Biochemist: The target is bacterial desulfoferrodoxin: MKTEVAYYRCKQCGNIVSIIKNGGGKLVCCGEQMERLEPNTTDAALEKHVPVAERKDGQIVVQIGSVAHPMIDAHYIEWIEVAGDEGTERIVLSPGDEPKAVFADKSNAEVYAYCNLHGLWMSHVK

The starting minibinder is: GRGDRAIVAVDAYESRRRNRPVVEVIVVRRRPSGRNDVLYEAQFYVADPNNFRITFDAFIDGRRRRFTVSERRR

This is the structural model for those sequences.
Amino acid sequence: MKTEVAYYRCKQCGNIVSIIKNGGGKLVCCGEQMERLEPNTTDAALEKHVPVAERKDGQIVVQIGSVAHPMIDAHYIEWIEVAGDEGTERIVLSPGDEPKAVFADKSNAEVYAYCNLHGLWMSHVK
Amino acid sequence: GRGDRAIVAVDAYESRRRNRPVVEVIVVRRRPSGRNDVLYEAQFYVADPNNFRITFDAFIDGRRRRFTVSERRR
Repeated sequence: MKTEVAYYRCKQCGNIVSIIKNGGGKLVCCGEQMERLEPNTTDAALEKHVPVAERKDGQIVVQIGSVAHPMIDAHYIEWIEVAGDEGTERIVLSPGDEPKAVFADKSNAEVYAYCNLHGLWMSHVK
Repeated sequence: GRGDRAIVAVDAYESRRRNRPVVEVIVVRRRPSGRNDVLYEAQFYVADPNNFRITFDAFIDGRRRRFTVSERRR
């Protein structure tokens, strides 16, 4: 079974957390309920943000955007995560890296990416 | 300065959606915590994403500020 994927962010400090097991409680950080990040909801260029993934040679090969997203100090993809039936795998990126990652193949997989300016984005791996 | 000065993030690319070159500019204030505030964001069409010069005005903290961004590759 695919692991539930939900991310929350503190508006005050910027902490991002993900849920391993959802018990239904409220998440609070800095005295305020954390906001649940909804993927693909920011008004920004879809072509630079929606992950592009393909299965190749037993792996999932990902680039963030069909047009590669910039990777500079002020504007970059912070991490990419794949979630599927087998579990999850996350790669942390830094400015200067390519907006790409390679993951072990996973069934019923979804790919998530987080842009430091434009938030959470996702697509399904076909 | 490093603390509260604005940084201009520039990305020039071939837009597939618009089928033409685009330059995106984002004026960013870096907070002491390391978080970035977006103060202004716009996209401009250009003839060549490797050779352009764009001048624009943005309202920052209630004041009009003028910015120029350019790229020239050989």

Structural biologist: All structures and binding outcomes here come from modeling, so they are predictions rather than measurements.

Biochemist: What do Asn36Ile, Glu41Tyr and Ala42Arg do to the binder?

Structural biologist: Predicted binding is much weaker, and the mutant has no reliable pose. Originally, binder Glu41 hydrogen-bonds to target His118, Asn36 grazes target Ala74, Asn116 and Leu117, and Ala42 makes no lasting contact. Losing the glutamate's bond may matter, but the changes cannot be separated.

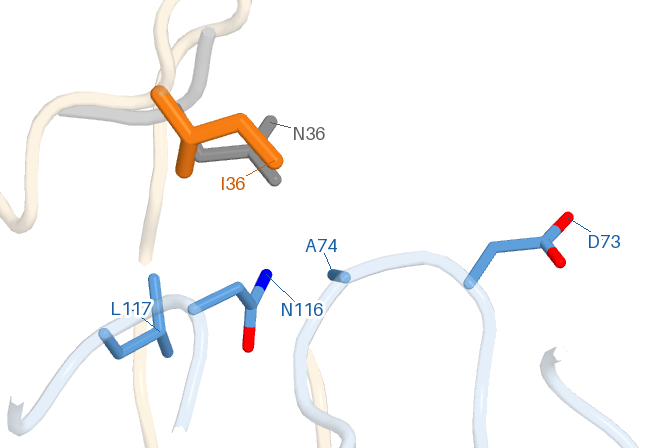
Asn36Ile, overlaid on the starting pose near target Ala74, Asn116 and Leu117, with the old side chain gray, the new one orange and the target blue. In every panel, a dashed line is a polar contact in that particular model; some don't hold up in repeat predictions, and the text doesn't count them.

Biochemist: What about Asp11Glu, Ser15Asp and Arg17Asn?

Structural biologist: They bring a large predicted loss, leaving the binder's placement uncertain. Its Asp11 normally forms a salt bridge with target Lys48 and rests against Pro70, while its Ser15 and the backbone of Arg17 hydrogen-bond to target Glu47. Aspartate at 15 could repel that glutamate, and a longer acid at 11 might fit poorly.

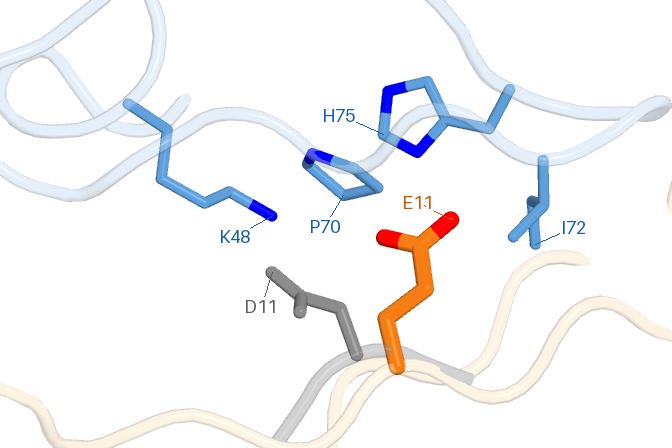
Asp11Glu with target Lys48, Pro70, Ile72 and His75.

Biochemist: And Ala6Val with Ile7Leu, in the first strand?

Structural biologist: The pair is computed to be favorable and becomes the incumbent. Leucine lies against target Ala74, as isoleucine does, and position 6 stays out of steady contact. Elsewhere, binder Arg30 gains a salt bridge to target Asp73, perhaps through a small adjustment of the strands.

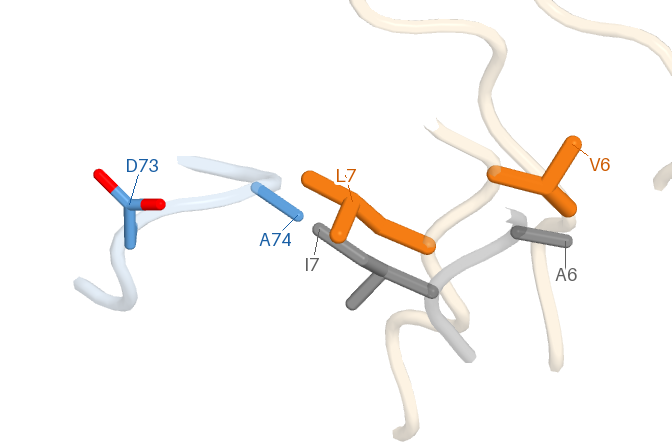
Ile7Leu and Ala6Val with target Asp73 and Ala74.

Biochemist: How do Glu24Gln and Arg30Lys fare in the second strand?

Structural biologist: They are predicted to impair binding severely, and no dependable pose emerges. Glutamine lacks the charge that pairs binder Glu24 with target Lys48. Lysine stays positive, but may not reproduce how Arg30 engages both the side chain and backbone of target Asp73.

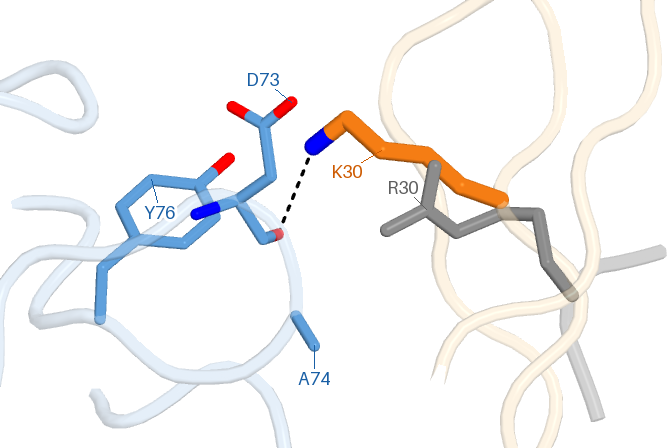
Arg30Lys with target Asp73, Ala74 and Tyr76.

Biochemist: What follows from Asp11Met and Arg17Tyr?

Structural biologist: A steep predicted loss, with the binding position unresolved. Methionine cannot make the salt bridge to target Lys48. Binder Arg17 binds target Glu47 through its backbone, so any harm from tyrosine may be indirect.

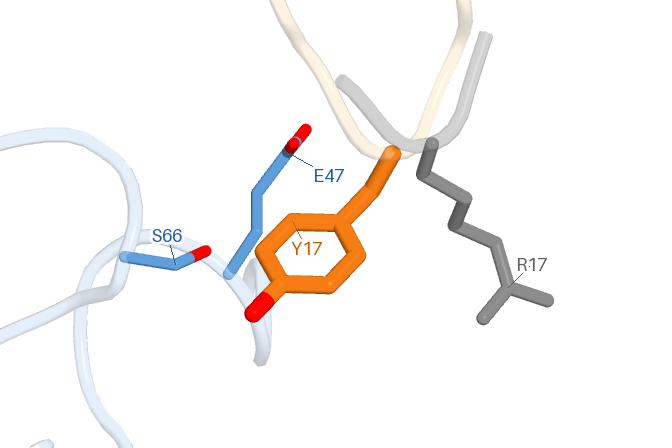
Arg17Tyr, overlaid on the incumbent's pose near target Glu47 and Ser66.

Biochemist: Suppose Ser15Asp is paired with Glu41Tyr?

Structural biologist: That is computed to be strongly unfavorable, without a trustworthy pose. An acid replaces the hydroxyl that bonds to target Glu47, and a bulky ring replaces the carboxylate at target His118. Either could be responsible.

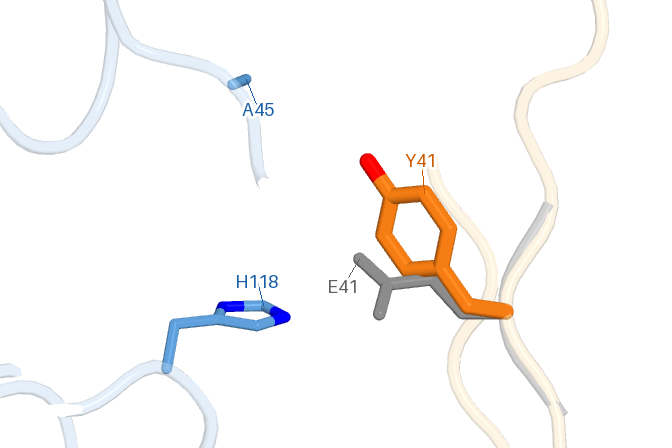
Glu41Tyr, overlaid on the incumbent's pose near target Ala45 and His118.

Biochemist: What of Asp11Tyr, Arg16Asn and Val28Phe?

Structural biologist: Predicted binding is far weaker, and the model cannot place the mutant confidently. The charge facing target Lys48 is gone. In the incumbent, binder Arg16 leans on target Val67 and bonds to Glu47 through its backbone, while binder Val28 meets target Leu117. Asparagine may offer too little nonpolar surface, and phenylalanine too much bulk.

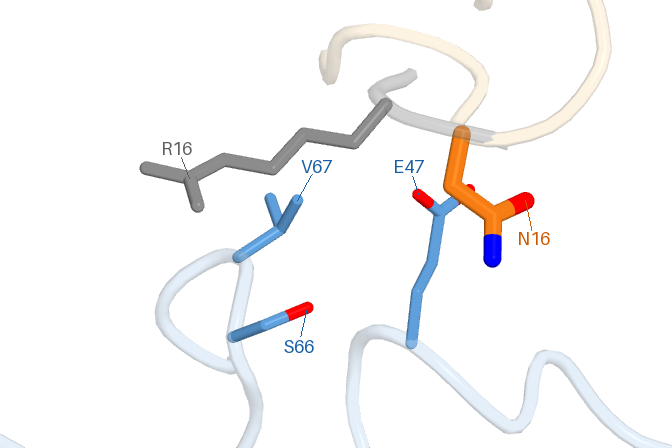
Arg16Asn, overlaid on the incumbent's pose near target Glu47, Ser66 and Val67.

Biochemist: And Phe44Tyr with Pro49Arg?

Structural biologist: These give a predicted gain and join the incumbent. Neither position, in the third strand and the following loop, touches the target steadily before or after, so the contacts do not explain it.

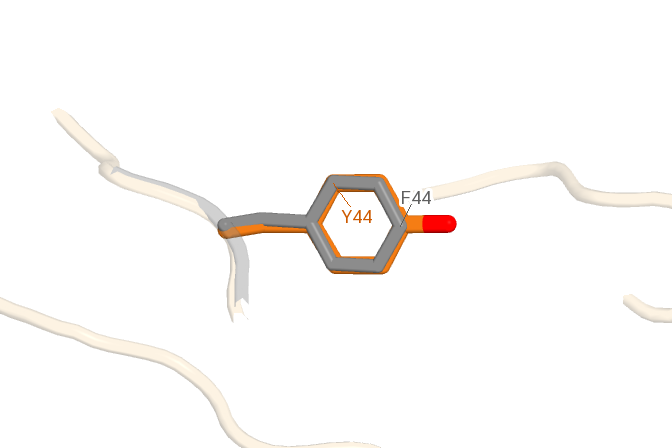
Phe44Tyr, with no target residue close enough to draw.

Biochemist: How about Ser15Tyr and Glu24Arg?

Structural biologist: They are predicted to be very harmful, and no convincing pose remains. Arginine puts a positive charge where binder Glu24 pairs with target Lys48, inviting repulsion. Tyrosine keeps a hydroxyl, but probably holds it too far out to copy serine's bond to target Glu47.

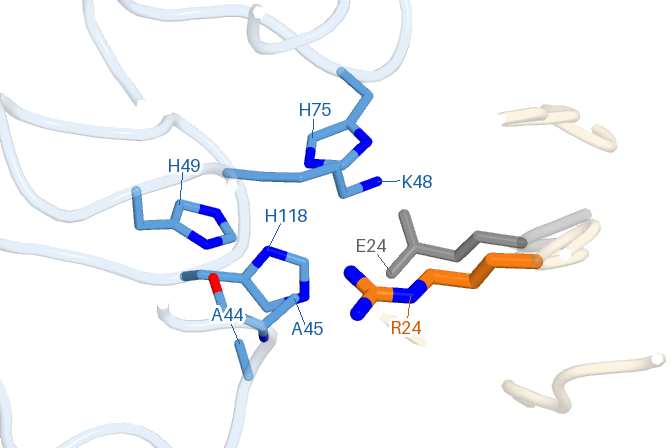
Glu24Arg, overlaid on the incumbent's pose near target Lys48, His49, His75 and His118.

Biochemist: What happens with Ala9Pro and Glu41Tyr?

Structural biologist: The predicted loss is large, and the pose shifts. Binder Ala9 only brushes target Ile72, Ala74 and His75, whereas proline sits against Ala74 and Leu117; Tyr41 loses hold of target His118. Binder Tyr13 leaves target Lys48 and Val67 for Asp43, binder Asp11 leaves Pro70, and binder Arg5 gains a salt bridge to Asp73. Proline lacks a backbone NH and may distort the strand. The new contacts apparently do not compensate.

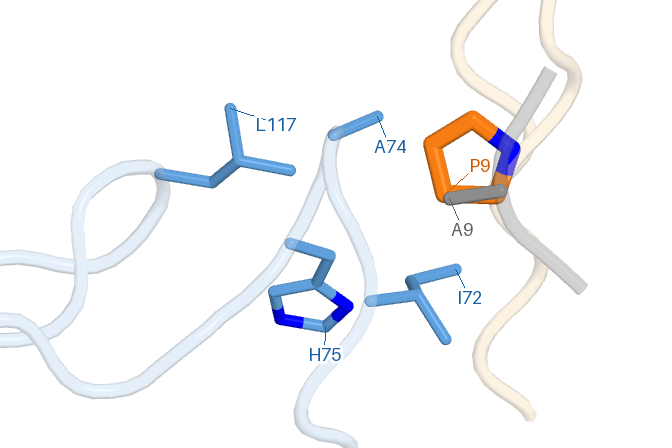
Ala9Pro with target Ile72, Ala74, His75 and Leu117.

Biochemist: And Glu14Ser with Arg16Leu?

Structural biologist: They are predicted to be harmless but no better, so the incumbent stays. Position 14 skims target Val67 either way. Leu16 keeps the backbone bond to target Glu47 and the packing against Ser66 and Val67, suggesting that arginine's charge is dispensable here.

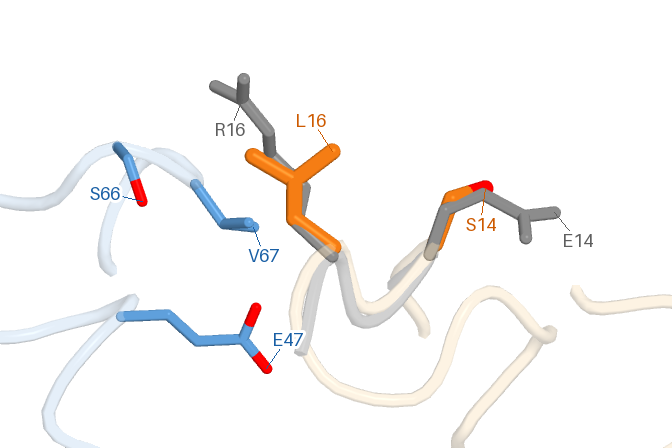
Arg16Leu and Glu14Ser with target Glu47, Ser66 and Val67.

Biochemist: What does Leu7Val do alongside Glu41Tyr?

Structural biologist: Predicted binding is much weaker, with no settled pose. The shorter valine may reach target Ala74 less well, and the glutamate that bonds to target His118 is removed. Every mutant with Tyr41 so far fares badly, though always with other changes.

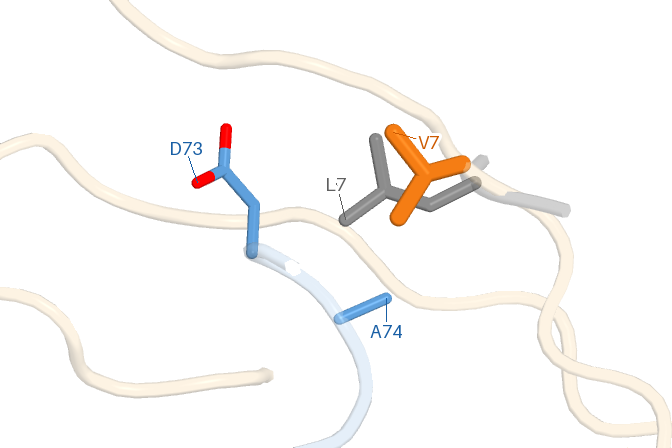
Leu7Val with target Asp73 and Ala74.

Biochemist: How do Arg5Tyr and Ala9Asn turn out?

Structural biologist: They are computed to be highly unfavorable, and the pose becomes unreliable. Binder Arg5 only grazes target Asp73, and Ala9 is just as lightly engaged, so lost contacts explain little. The space by target Ala74 and His75 may suit only a small side chain.

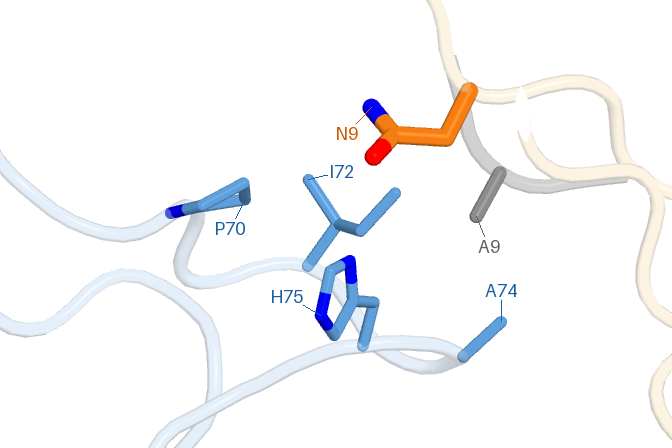
Ala9Asn with target Pro70, Ile72, Ala74 and His75.

Biochemist: What about Asn36Asp, Gln43Asp and Phe52Tyr?

Structural biologist: Together they are predicted to improve binding, and all enter the incumbent. Asp36, in the third strand, keeps asparagine's packing on target Leu117 and adds a hydrogen bond to Asn116, whose amide suits a carboxylate partner. Binder Ala9 also settles against target Ala74. Position 43 loses a faint touch on target Ala45, and 52 has no steady contact either way. The new bond is a plausible cause, but is not isolated.

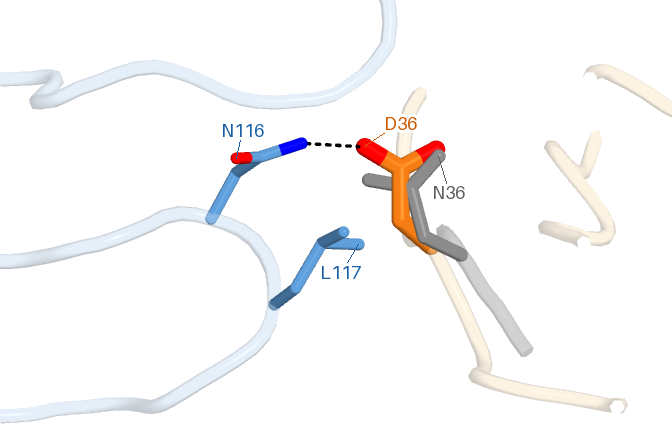
Asn36Asp with target Asn116 and Leu117.

Biochemist: And Glu14Lys with Ser15Asn?

Structural biologist: That is a predicted loss. Lys14 grazes target Glu47 instead of Val67, and Asn15 only brushes Glu47, without serine's hydrogen bond. Binder Tyr13 and Arg16 now press against Glu47, but Arg16 leaves Val67 and Arg17 loses its backbone bond. Serine's short reach may help position this loop.

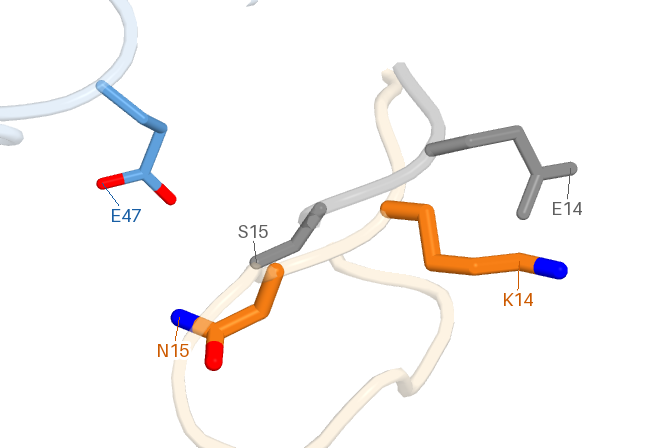
Ser15Asn and Glu14Lys with target Glu47.

Biochemist: What comes of Val28Phe and Arg30Glu?

Structural biologist: They are predicted to impair binding sharply, leaving the pose in doubt. Glutamate turns the attraction to target Asp73 into likely repulsion, and phenylalanine may crowd target Leu117 where valine fits.

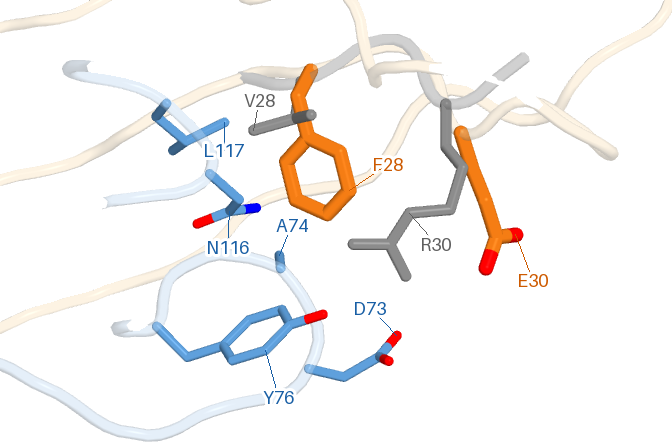
Arg30Glu and Val28Phe, overlaid on the incumbent's pose near target Asp73, Ala74 and Leu117.

Biochemist: And Arg30Leu with Asp36Glu?

Structural biologist: Again the predicted loss is large, with no credible placement. Leucine's side chain can form neither a salt bridge nor a hydrogen bond with target Asp73. Glutamate keeps the charge at 36 but may overshoot target Asn116.

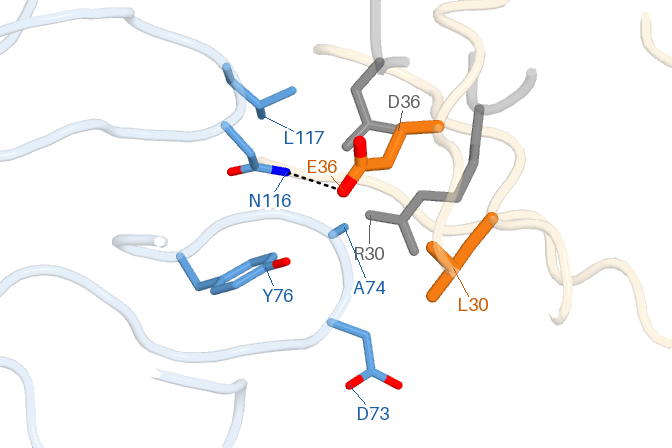
Asp36Glu and Arg30Leu with target Asp73, Asn116 and Leu117.

Biochemist: What do Asp11Val, Tyr13Ala and Arg17Asn do?

Structural biologist: They are predicted to be very harmful, and the binder finds no reliable pose. Valine gives up the salt bridge to target Lys48, and alanine removes the ring lying against Lys48 and Val67. Asparagine might also disturb the loop's backbone bond to target Glu47.

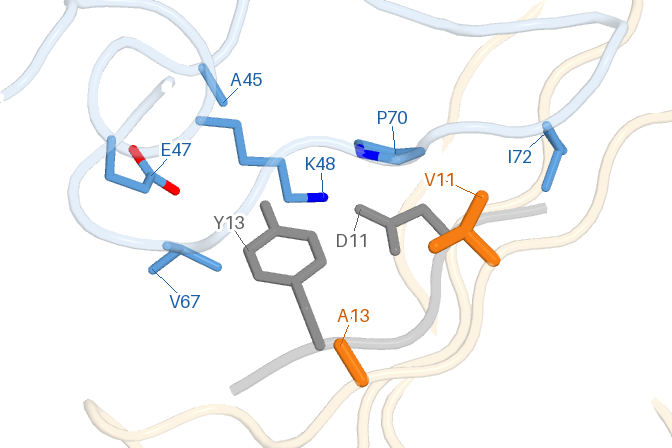
Asp11Val and Tyr13Ala with target Glu47, Lys48, Val67 and Pro70.

Biochemist: Which design is best overall?

Structural biologist: The incumbent, carrying Ala6Val, Ile7Leu, Asn36Asp, Gln43Asp, Phe44Tyr, Pro49Arg and Phe52Tyr. Its modeled interface is confident, and predicted binding is far stronger than at the start. Its sequence is: GRGDRVLVAVDAYESRRRNRPVVEVIVVRRRPSGRDDVLYEADYYVADRNNYRITFDAFIDGRRRRFTVSERRR

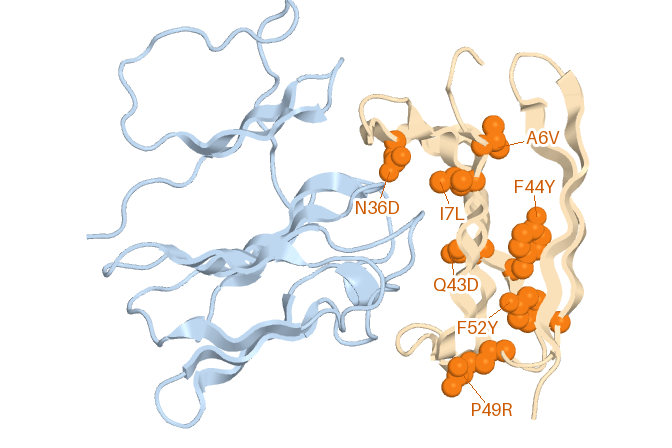
The final complex, with the target pale blue, the binder pale orange and the changed side chains as orange spheres.

Biochemist: So what does this target want from a binder?

Structural biologist: The predictions favor well-matched polar partners around a nonpolar patch. Binder Asp11 and Glu24 pair with target Lys48, Arg30 with Asp73, Asp36 with Asn116, and Glu41 with His118. Binder Ser15 and the loop backbone at 16 and 17 hold target Glu47, while binder Arg35 bonds to the backbone of target Lys11 and Gln12.

For packing, they favor binder Leu7 and a small Ala9 against target Ala74, aliphatic Ile26, Val28 and Val38 against Leu117, and Tyr13's ring against Lys48 and Val67. Position 16 accepts arginine or leucine.

They disfavor removing or reversing the paired charges, lengthening the acids at 11 and 36, replacing Ser15, enlarging 9 or 28, and placing tyrosine at 41. Even lysine for Arg30 is suspect. Because every mutant combines changes, these preferences for individual residues remain inferences.